The target was the regulatory protein ArsR from Bacteria candidate phyla.

Target sequence: MKKDYELLNKLKALSDGTRLEIVALLIEKKMCVCELSKILNMSQPRVSRHLKILTDSGILDYEKTAQKVFYSVKRKDPLNEKFFKIIKGERREKRKNKNSICLC

Starting nanobody sequence: QVQLVESGGGLVQAEGSLRLSCLVSGDTSDLYLLGWYRQAPGKQREFVARILGDWFKRYADSVRGRFTISKDNSKKTLYLQMGSLQPEDTAVYYCRLAYRGAYWGQGTQVTVSS

Structure prediction before any mutation:
Amino acid sequence: MKKDYELLNKLKALSDGTRLEIVALLIEKKMCVCELSKILNMSQPRVSRHLKILTDSGILDYEKTAQKVFYSVKRKDPLNEKFFKIIKGERREKRKNKNSICLC
Amino acid sequence: QVQLVESGGGLVQAEGSLRLSCLVSGDTSDLYLLGWYRQAPGKQREFVARILGDWFKRYADSVRGRFTISKDNSKKTLYLQMGSLQPEDTAVYYCRLAYRGAYWGQGTQVTVSS
Repeated sequence: MKKDYELLNKLKALSDGTRLEIVALLIEKKMCVCELSKILNMSQPRVSRHLKILTDSGILDYEKTAQKVFYSVKRKDPLNEKFFKIIKGERREKRKNKNSICLC
Repeated sequence: QVQLVESGGGLVQAEGSLRLSCLVSGDTSDLYLLGWYRQAPGKQREFVARILGDWFKRYADSVRGRFTISKDNSKKTLYLQMGSLQPEDTAVYYCRLAYRGAYWGQGTQVTVSS
């Protein structure tokens, strides 16, 4: 019962091209809204709306540090990990530039 | 380092077709999120199409059904097949790779005459 609603909510959250792109980016590293806004060429309010949907579904986590909010994919969730594998597309090569800083 | 070079722009009559190409060079192991944007004179740059990985594509409403995005990983090239072109499609078209920020090409001019 609860597991059925969890799957449905996550599928609904992922049924959007922009939200799939956001998850793909956050699989690599955590990012703030302004960084995602720049990468997606999309306003911060629009990005924040997508982030809220993804967070409410349990796909993303966030942490507030000083005046910035950093979003990340929620690991150690068996259902999420299945979705992340699909979104990642079985990529084997590790990215070498994982230490990016929020550039606003 | 990654560099993006667009080609295939030009002058075409309304209802015509054009295929844009974008060659990705440098460290190309990351062709994961590629897209096309355009900027018409006096307007802001706008999203046209994006492809994530090999399998899902997204289009602006104004081009849905007329434009097709595709990618050839072996040639490291992104494509935009544009059909049923209208004067409103006149713009400079930019290729973009979204990885650790953004990489942009120099743009290629598309002009659609009535």

All structures and binding outcomes described here were computed rather than measured.

With A102I, the binder's predicted affinity rose sharply. In CDR3, alanine had made no lasting contact, while the longer isoleucine just reached target K38 and I39. Binder L52 also gained packing against target E21, and binder Y99 against target L25, so the benefit may have come from better seating overall. The edit was kept.

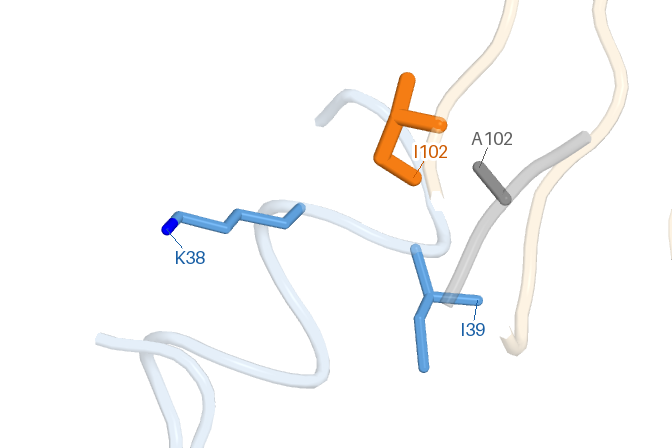
A102I, with the old side chain gray, the new one orange, and target K38 and I39 blue. In every panel, a dashed line is a polar contact in that particular model; the text goes by what most predictions agree on, which may be fewer bonds.

The R58F design was predicted to lose much of its affinity. This CDR2 arginine had rested against target G17, hydrogen-bonded to T18 and formed a salt bridge with E21. Phenylalanine can make neither polar bond, which probably explains why no reliable complex emerged.

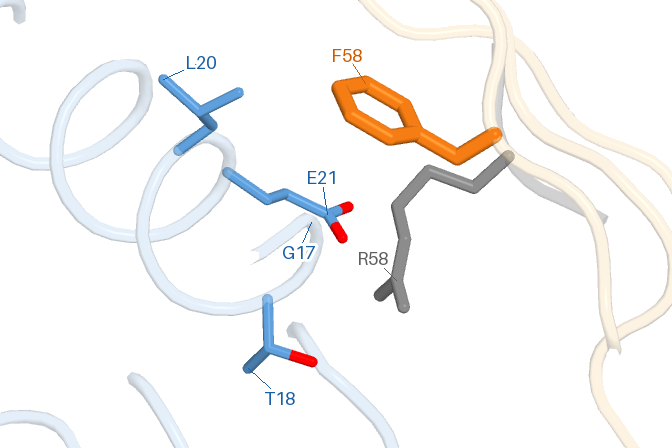
R58F beside target G17, T18, L20 and E21.

Between S29G+R50F+Y99F and the best design so far, the latter was by far the better predicted binder. S29 in CDR1 had no stable contact, R50 in CDR2 had bonded to target E21 and the L40 backbone, and Y99 in CDR3 had lain against target L25 and M31. The new design could not be placed with confidence. A ring at the polar position 50 was a plausible cause, though not an isolated one.

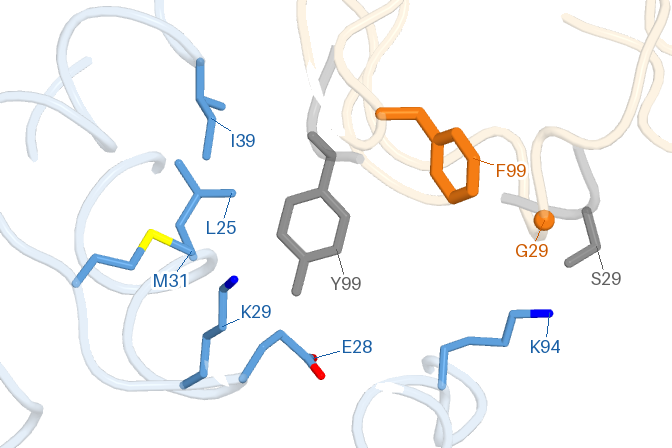
Y99F and S29G laid onto the earlier pose, with target L25, E28, K29 and M31.

In silico, the A98N design's affinity declined steeply. The CDR3 alanine had fitted against target I39, and its replacement left no dependable pose. A larger, polar side chain may have been hard to accommodate on that hydrophobic spot.

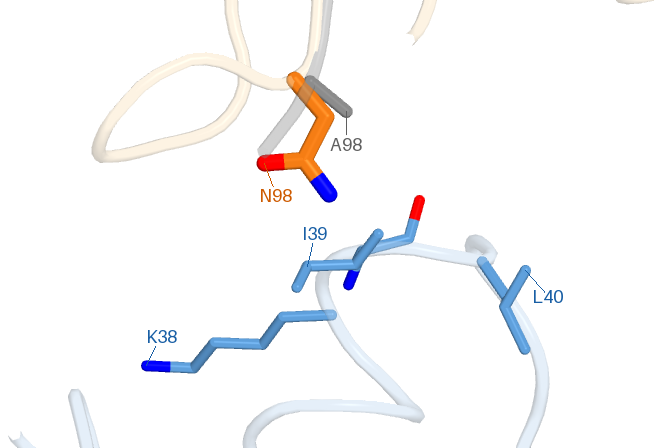
A98N laid onto the earlier pose, with target K38, I39 and L40.

The predicted effect of L52V+W55I+R100Y on binding was unfavorable. In CDR2, L52 had covered target E21, A24 and L25, and binder W55 had leaned on target I87. Their smaller replacements only brushed the surface, as CDR3 position 100 did both before and after. Thinner packing probably outweighed a new hydrogen bond from binder Y99 to the target L25 backbone.

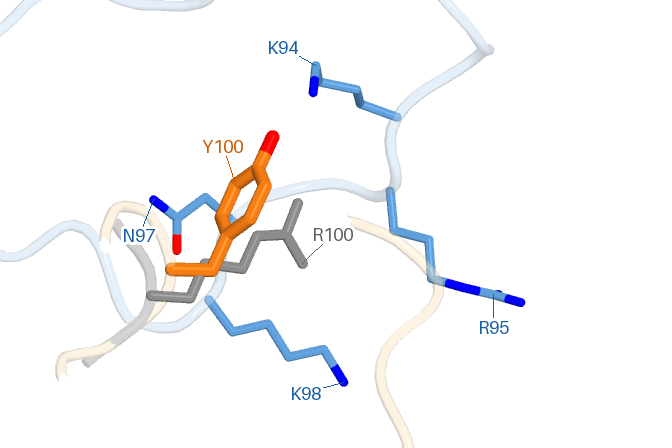
R100Y with target K94, R95, N97 and K98.

With S29G+D30Y+Y32I, all in CDR1, modelled affinity fell. Position 29 stayed out of contact, Y30 gained packing against target K88, G89 and R91, and binder position 32 traded target L25 and R91 for K88. The binder shifted, gaining some contacts elsewhere but losing others with target A24, I39 and N41, so no single edit could be blamed.

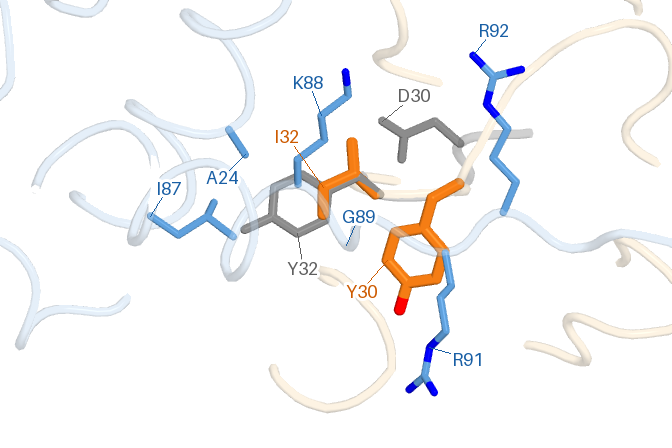
Y32I and D30Y with target K88, G89 and R91, the old binder laid onto the new pose.

The G53R+F56I+Y99W design was predicted to gain affinity. In CDR2, R53 added what glycine had lacked: a salt bridge to target E28, plus packing and a backbone hydrogen bond at target K88. Binder I56 kept target E21 but gave up G17 and L20. In CDR3, the broader W99 ring held target L25 and M31 and extended to E28 and K29. Either enlarged side chain could have driven the gain, and all three edits were carried forward.

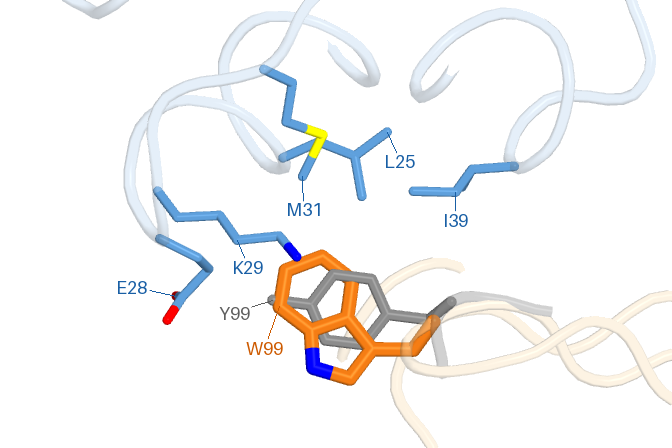
Y99W with target L25, E28, K29 and M31.

Of Y32F+I56L+R96D and the best design so far, the latter was expected to bind better. F32 in CDR1 lacked the hydroxyl that had bonded to target E28 and the A24 backbone, while CDR2 position 56 moved from target E21 to G17 and L20. In CDR3, R96 had hydrogen-bonded to the backbone of target K38 and I39. Aspartate cannot donate those bonds and made no lasting contact, which may have contributed to the accompanying shift in pose.

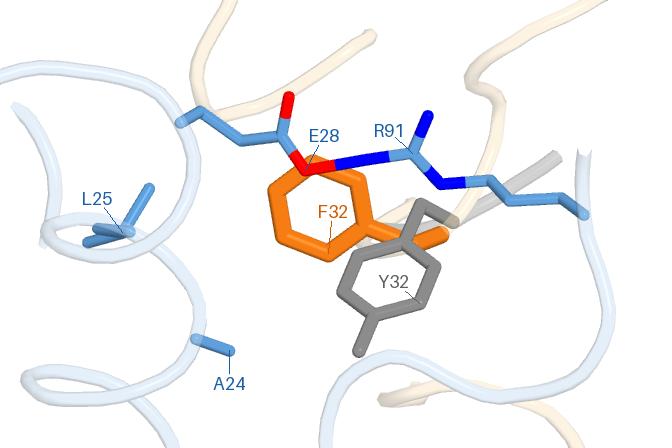
Y32F with target A24, L25 and E28, the old binder laid onto the new pose.

When R58F was tried on this newer background, computed affinity declined steeply. Phenylalanine lay against target L20 and E21, but the hydrogen bond to T18 and the salt bridge to E21 were gone. Hydrophobic contact appeared to be a poor substitute for them.

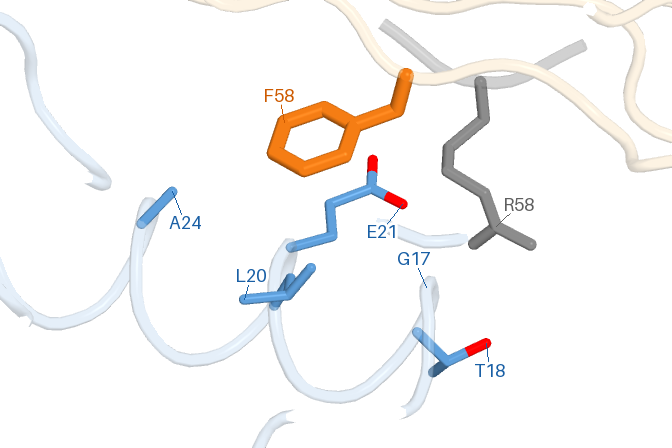
R58F with target T18, L20, E21 and A24.

The modelled effect of L52N on binding was strongly unfavorable. The CDR2 leucine had sat on the target helix at E21, A24 and L25, whereas asparagine gave no trustworthy pose. The two are similar in size, which suggested that this patch needed a nonpolar partner.

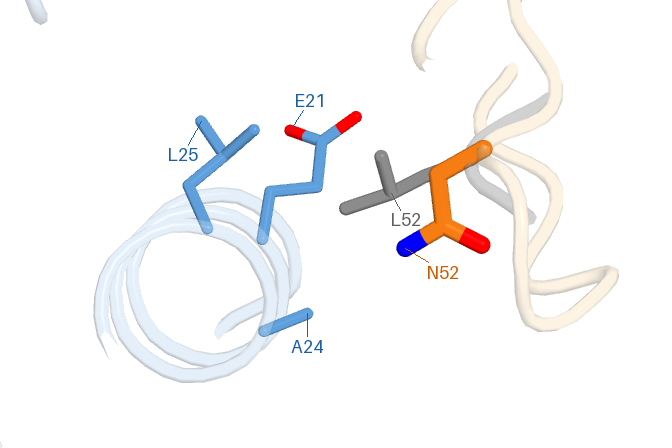
L52N laid onto the earlier pose, with target E21, A24 and L25.

With Y32Q, predicted affinity stayed about where it was. The CDR1 tyrosine had touched target L25 and hydrogen-bonded to E28 and the A24 backbone, and glutamine preserved none of this. Those contacts apparently added little net binding. The edit was not kept.

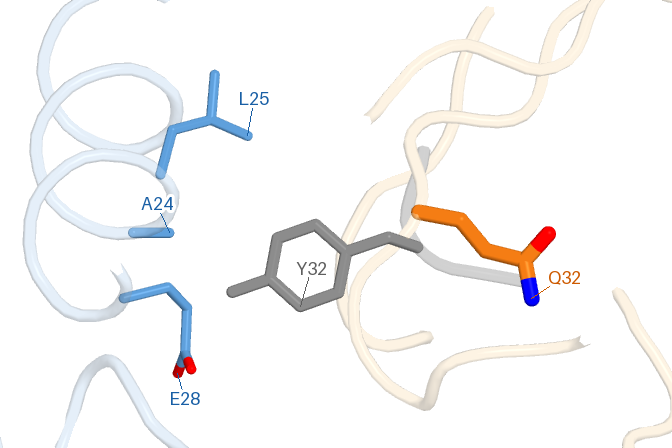
Y32Q beside target A24, L25 and E28.

The L31V design was expected to gain affinity. Leucine at this CDR1 position had made no consistent contact, while valine settled against target E28. The shorter, beta-branched side chain may have let the loop fit more closely. The edit was carried forward.

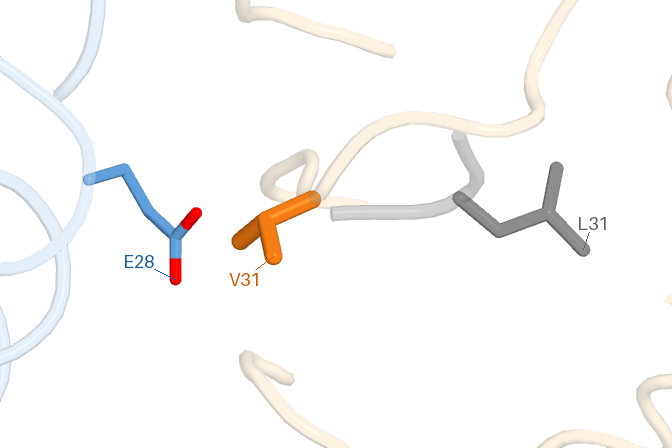
L31V with target E28, the old binder laid onto the new pose.

Between L33I+R50S+K57I and the best design so far, neither was clearly the better predicted binder. CDR1 position 33 moved from target I39 and L40 to L25. In CDR2, S50 replaced the salt bridge to target E21 with a hydrogen bond, and binder position 57 remained off the interface. Elsewhere, added packing may have offset lost hydrogen bonds to target T18 and N41. This design was set aside.

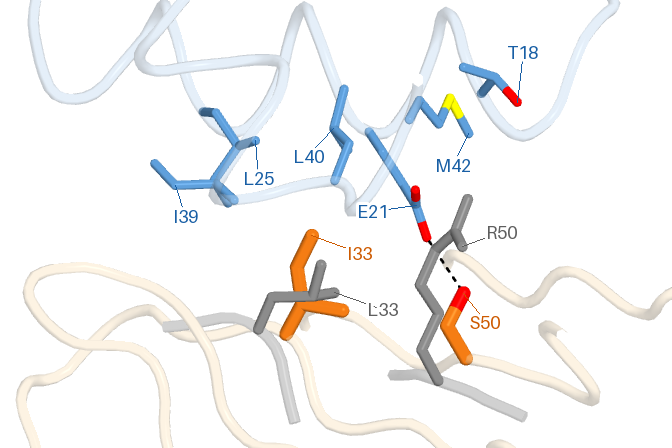
L33I and R50S with target E21, L25, I39 and L40.

In silico, the R50W design's affinity dropped far below that of the best design so far. The CDR2 arginine had paired with target E21, and tryptophan yielded no convincing complex. Since serine had been tolerated there, the bulky ring was a likelier cause than the loss of charge alone.

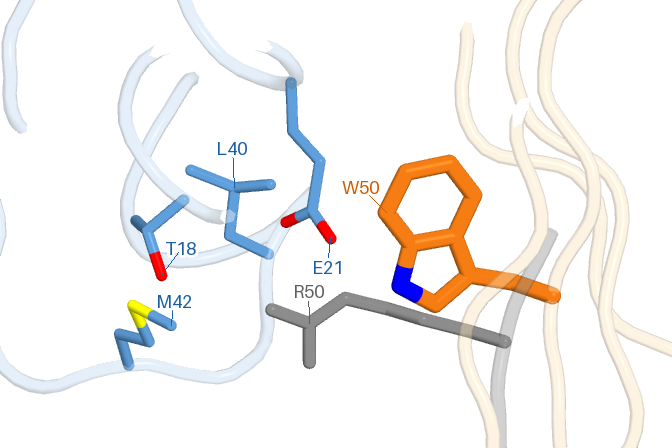
R50W with target T18, E21, L40 and M42.

The computed effect of R50S+K57I+R100E on binding was favorable. S50 again hydrogen-bonded to target E21 in place of the salt bridge, and binder I57 made no contact. CDR3 position 100, previously free, formed a salt bridge with target K29, while binder W55 spread onto target K88 and G89. Comparison with L33I+R50S+K57I pointed to replacing R100, retaining L33, or both. All three edits were kept.

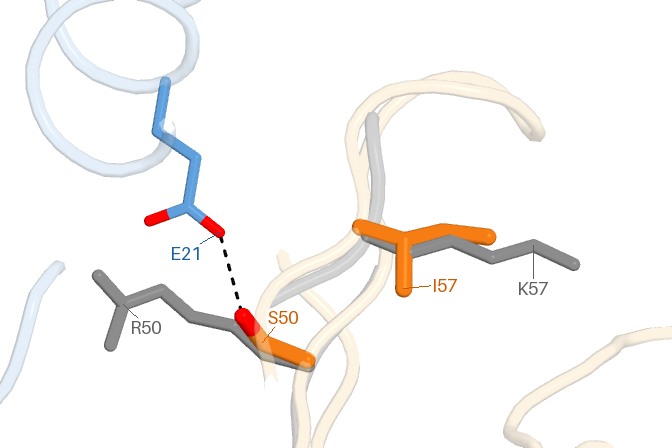
R50S and K57I with target E21, the old binder laid onto the new pose.

With D30G+I56L+R58Y, predicted affinity fell sharply. CDR1 position 30 lost only a glancing contact with target R92, and CDR2 position 56 still met target L20 and E21. Binder Y58, however, kept only target G17, giving up T18 and the E21 salt bridge. Given both R58F results, this was the likeliest cause.

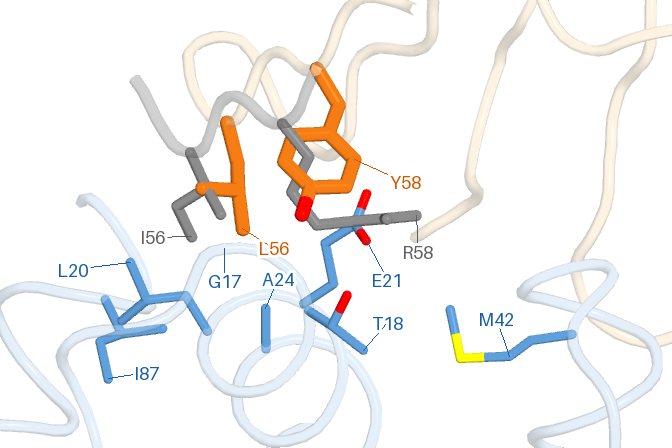
R58Y and I56L with target G17, T18, L20 and E21.

The S50H+L52K+R96Q design was predicted to lose a great deal of affinity. In CDR2, it put a ring where serine had bonded to target E21, and a charge where leucine had covered target A24 and L25. In CDR3, it removed the arginine that had held the backbone of target K38 and I39. No reliable pose resulted, and any of the three edits could have contributed.

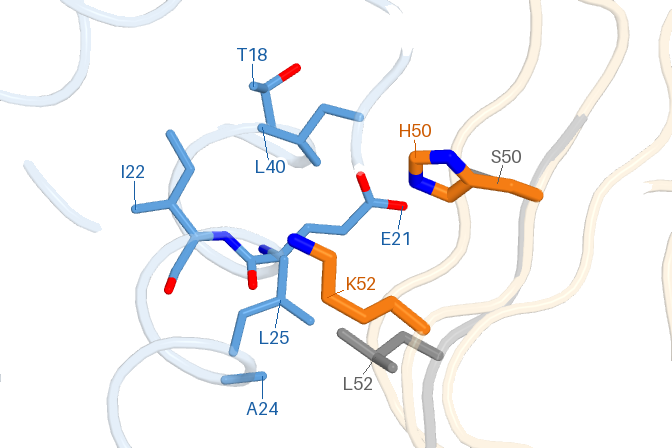
L52K and S50H laid onto the earlier pose, with target E21, A24 and L25.

Of the E100M design and the best design so far, neither had a clear edge in modelled affinity. In CDR3, methionine lay along target K29 where glutamate had formed a salt bridge. Either packing compensated, or what mattered was removing the original arginine from a positively charged neighborhood. Binder E100 was retained.

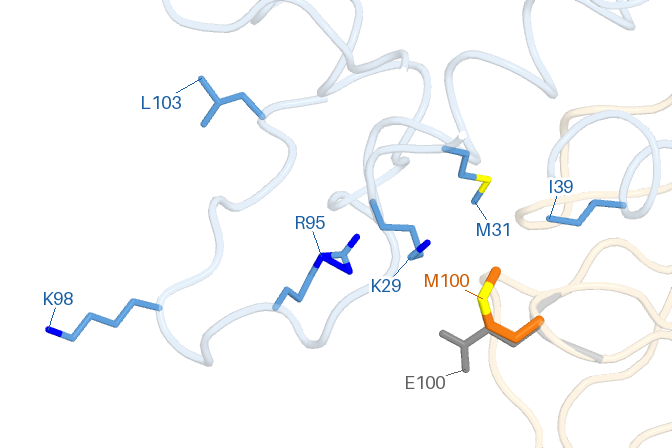
E100M with target K29, M31, R95 and K98.

The best design overall carried L31V+R50S+G53R+F56I+K57I+Y99W+R100E+A102I. It was predicted to bind far better than the starting nanobody, with a confidently modelled interface.

Final sequence: QVQLVESGGGLVQAEGSLRLSCLVSGDTSDVYLLGWYRQAPGKQREFVASILRDWIIRYADSVRGRFTISKDNSKKTLYLQMGSLQPEDTAVYYCRLAWEGIYWGQGTQVTVSS

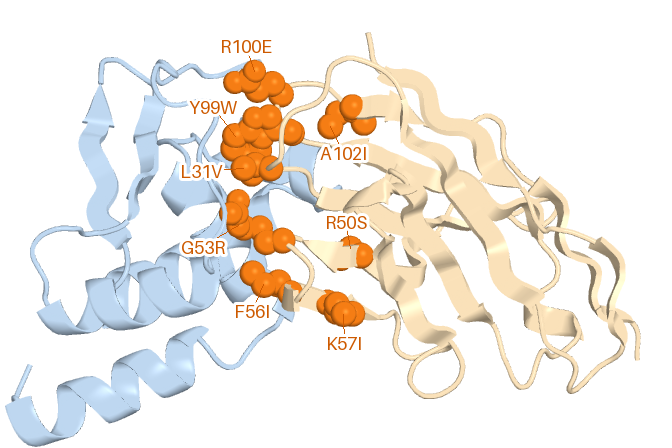
The whole final complex, with the target pale blue, the binder pale orange and side chains that differ from the start as orange spheres.

The predictions favored a binder whose CDR2 gripped the target helix from G17 to E28. The clearest needs were arginine at binder position 58, paired with target E21, and leucine at binder position 52, over target A24 and L25. Around them, binder R53 reached target E28 and K88, binder W55 covered target I87 to G89, and binder I56 met target L20 and E21, although these three were only edited in combinations. Binder position 50 accepted serine or arginine as a polar partner for target E21.

In CDR3, the predictions favored a small A98, a broad aromatic W99 and a hydrophobic I102, with R96 bonding to the backbone of target K38 and I39. Glutamate and methionine served about equally at binder position 100. In CDR1, valine was preferred to leucine at 31, while tyrosine at 32 was dispensable.

The models argued against aromatic rings at binder positions 50 and 58, polar replacements at 52 and 98 and, less certainly, shrinking 52 and 55 or replacing R96.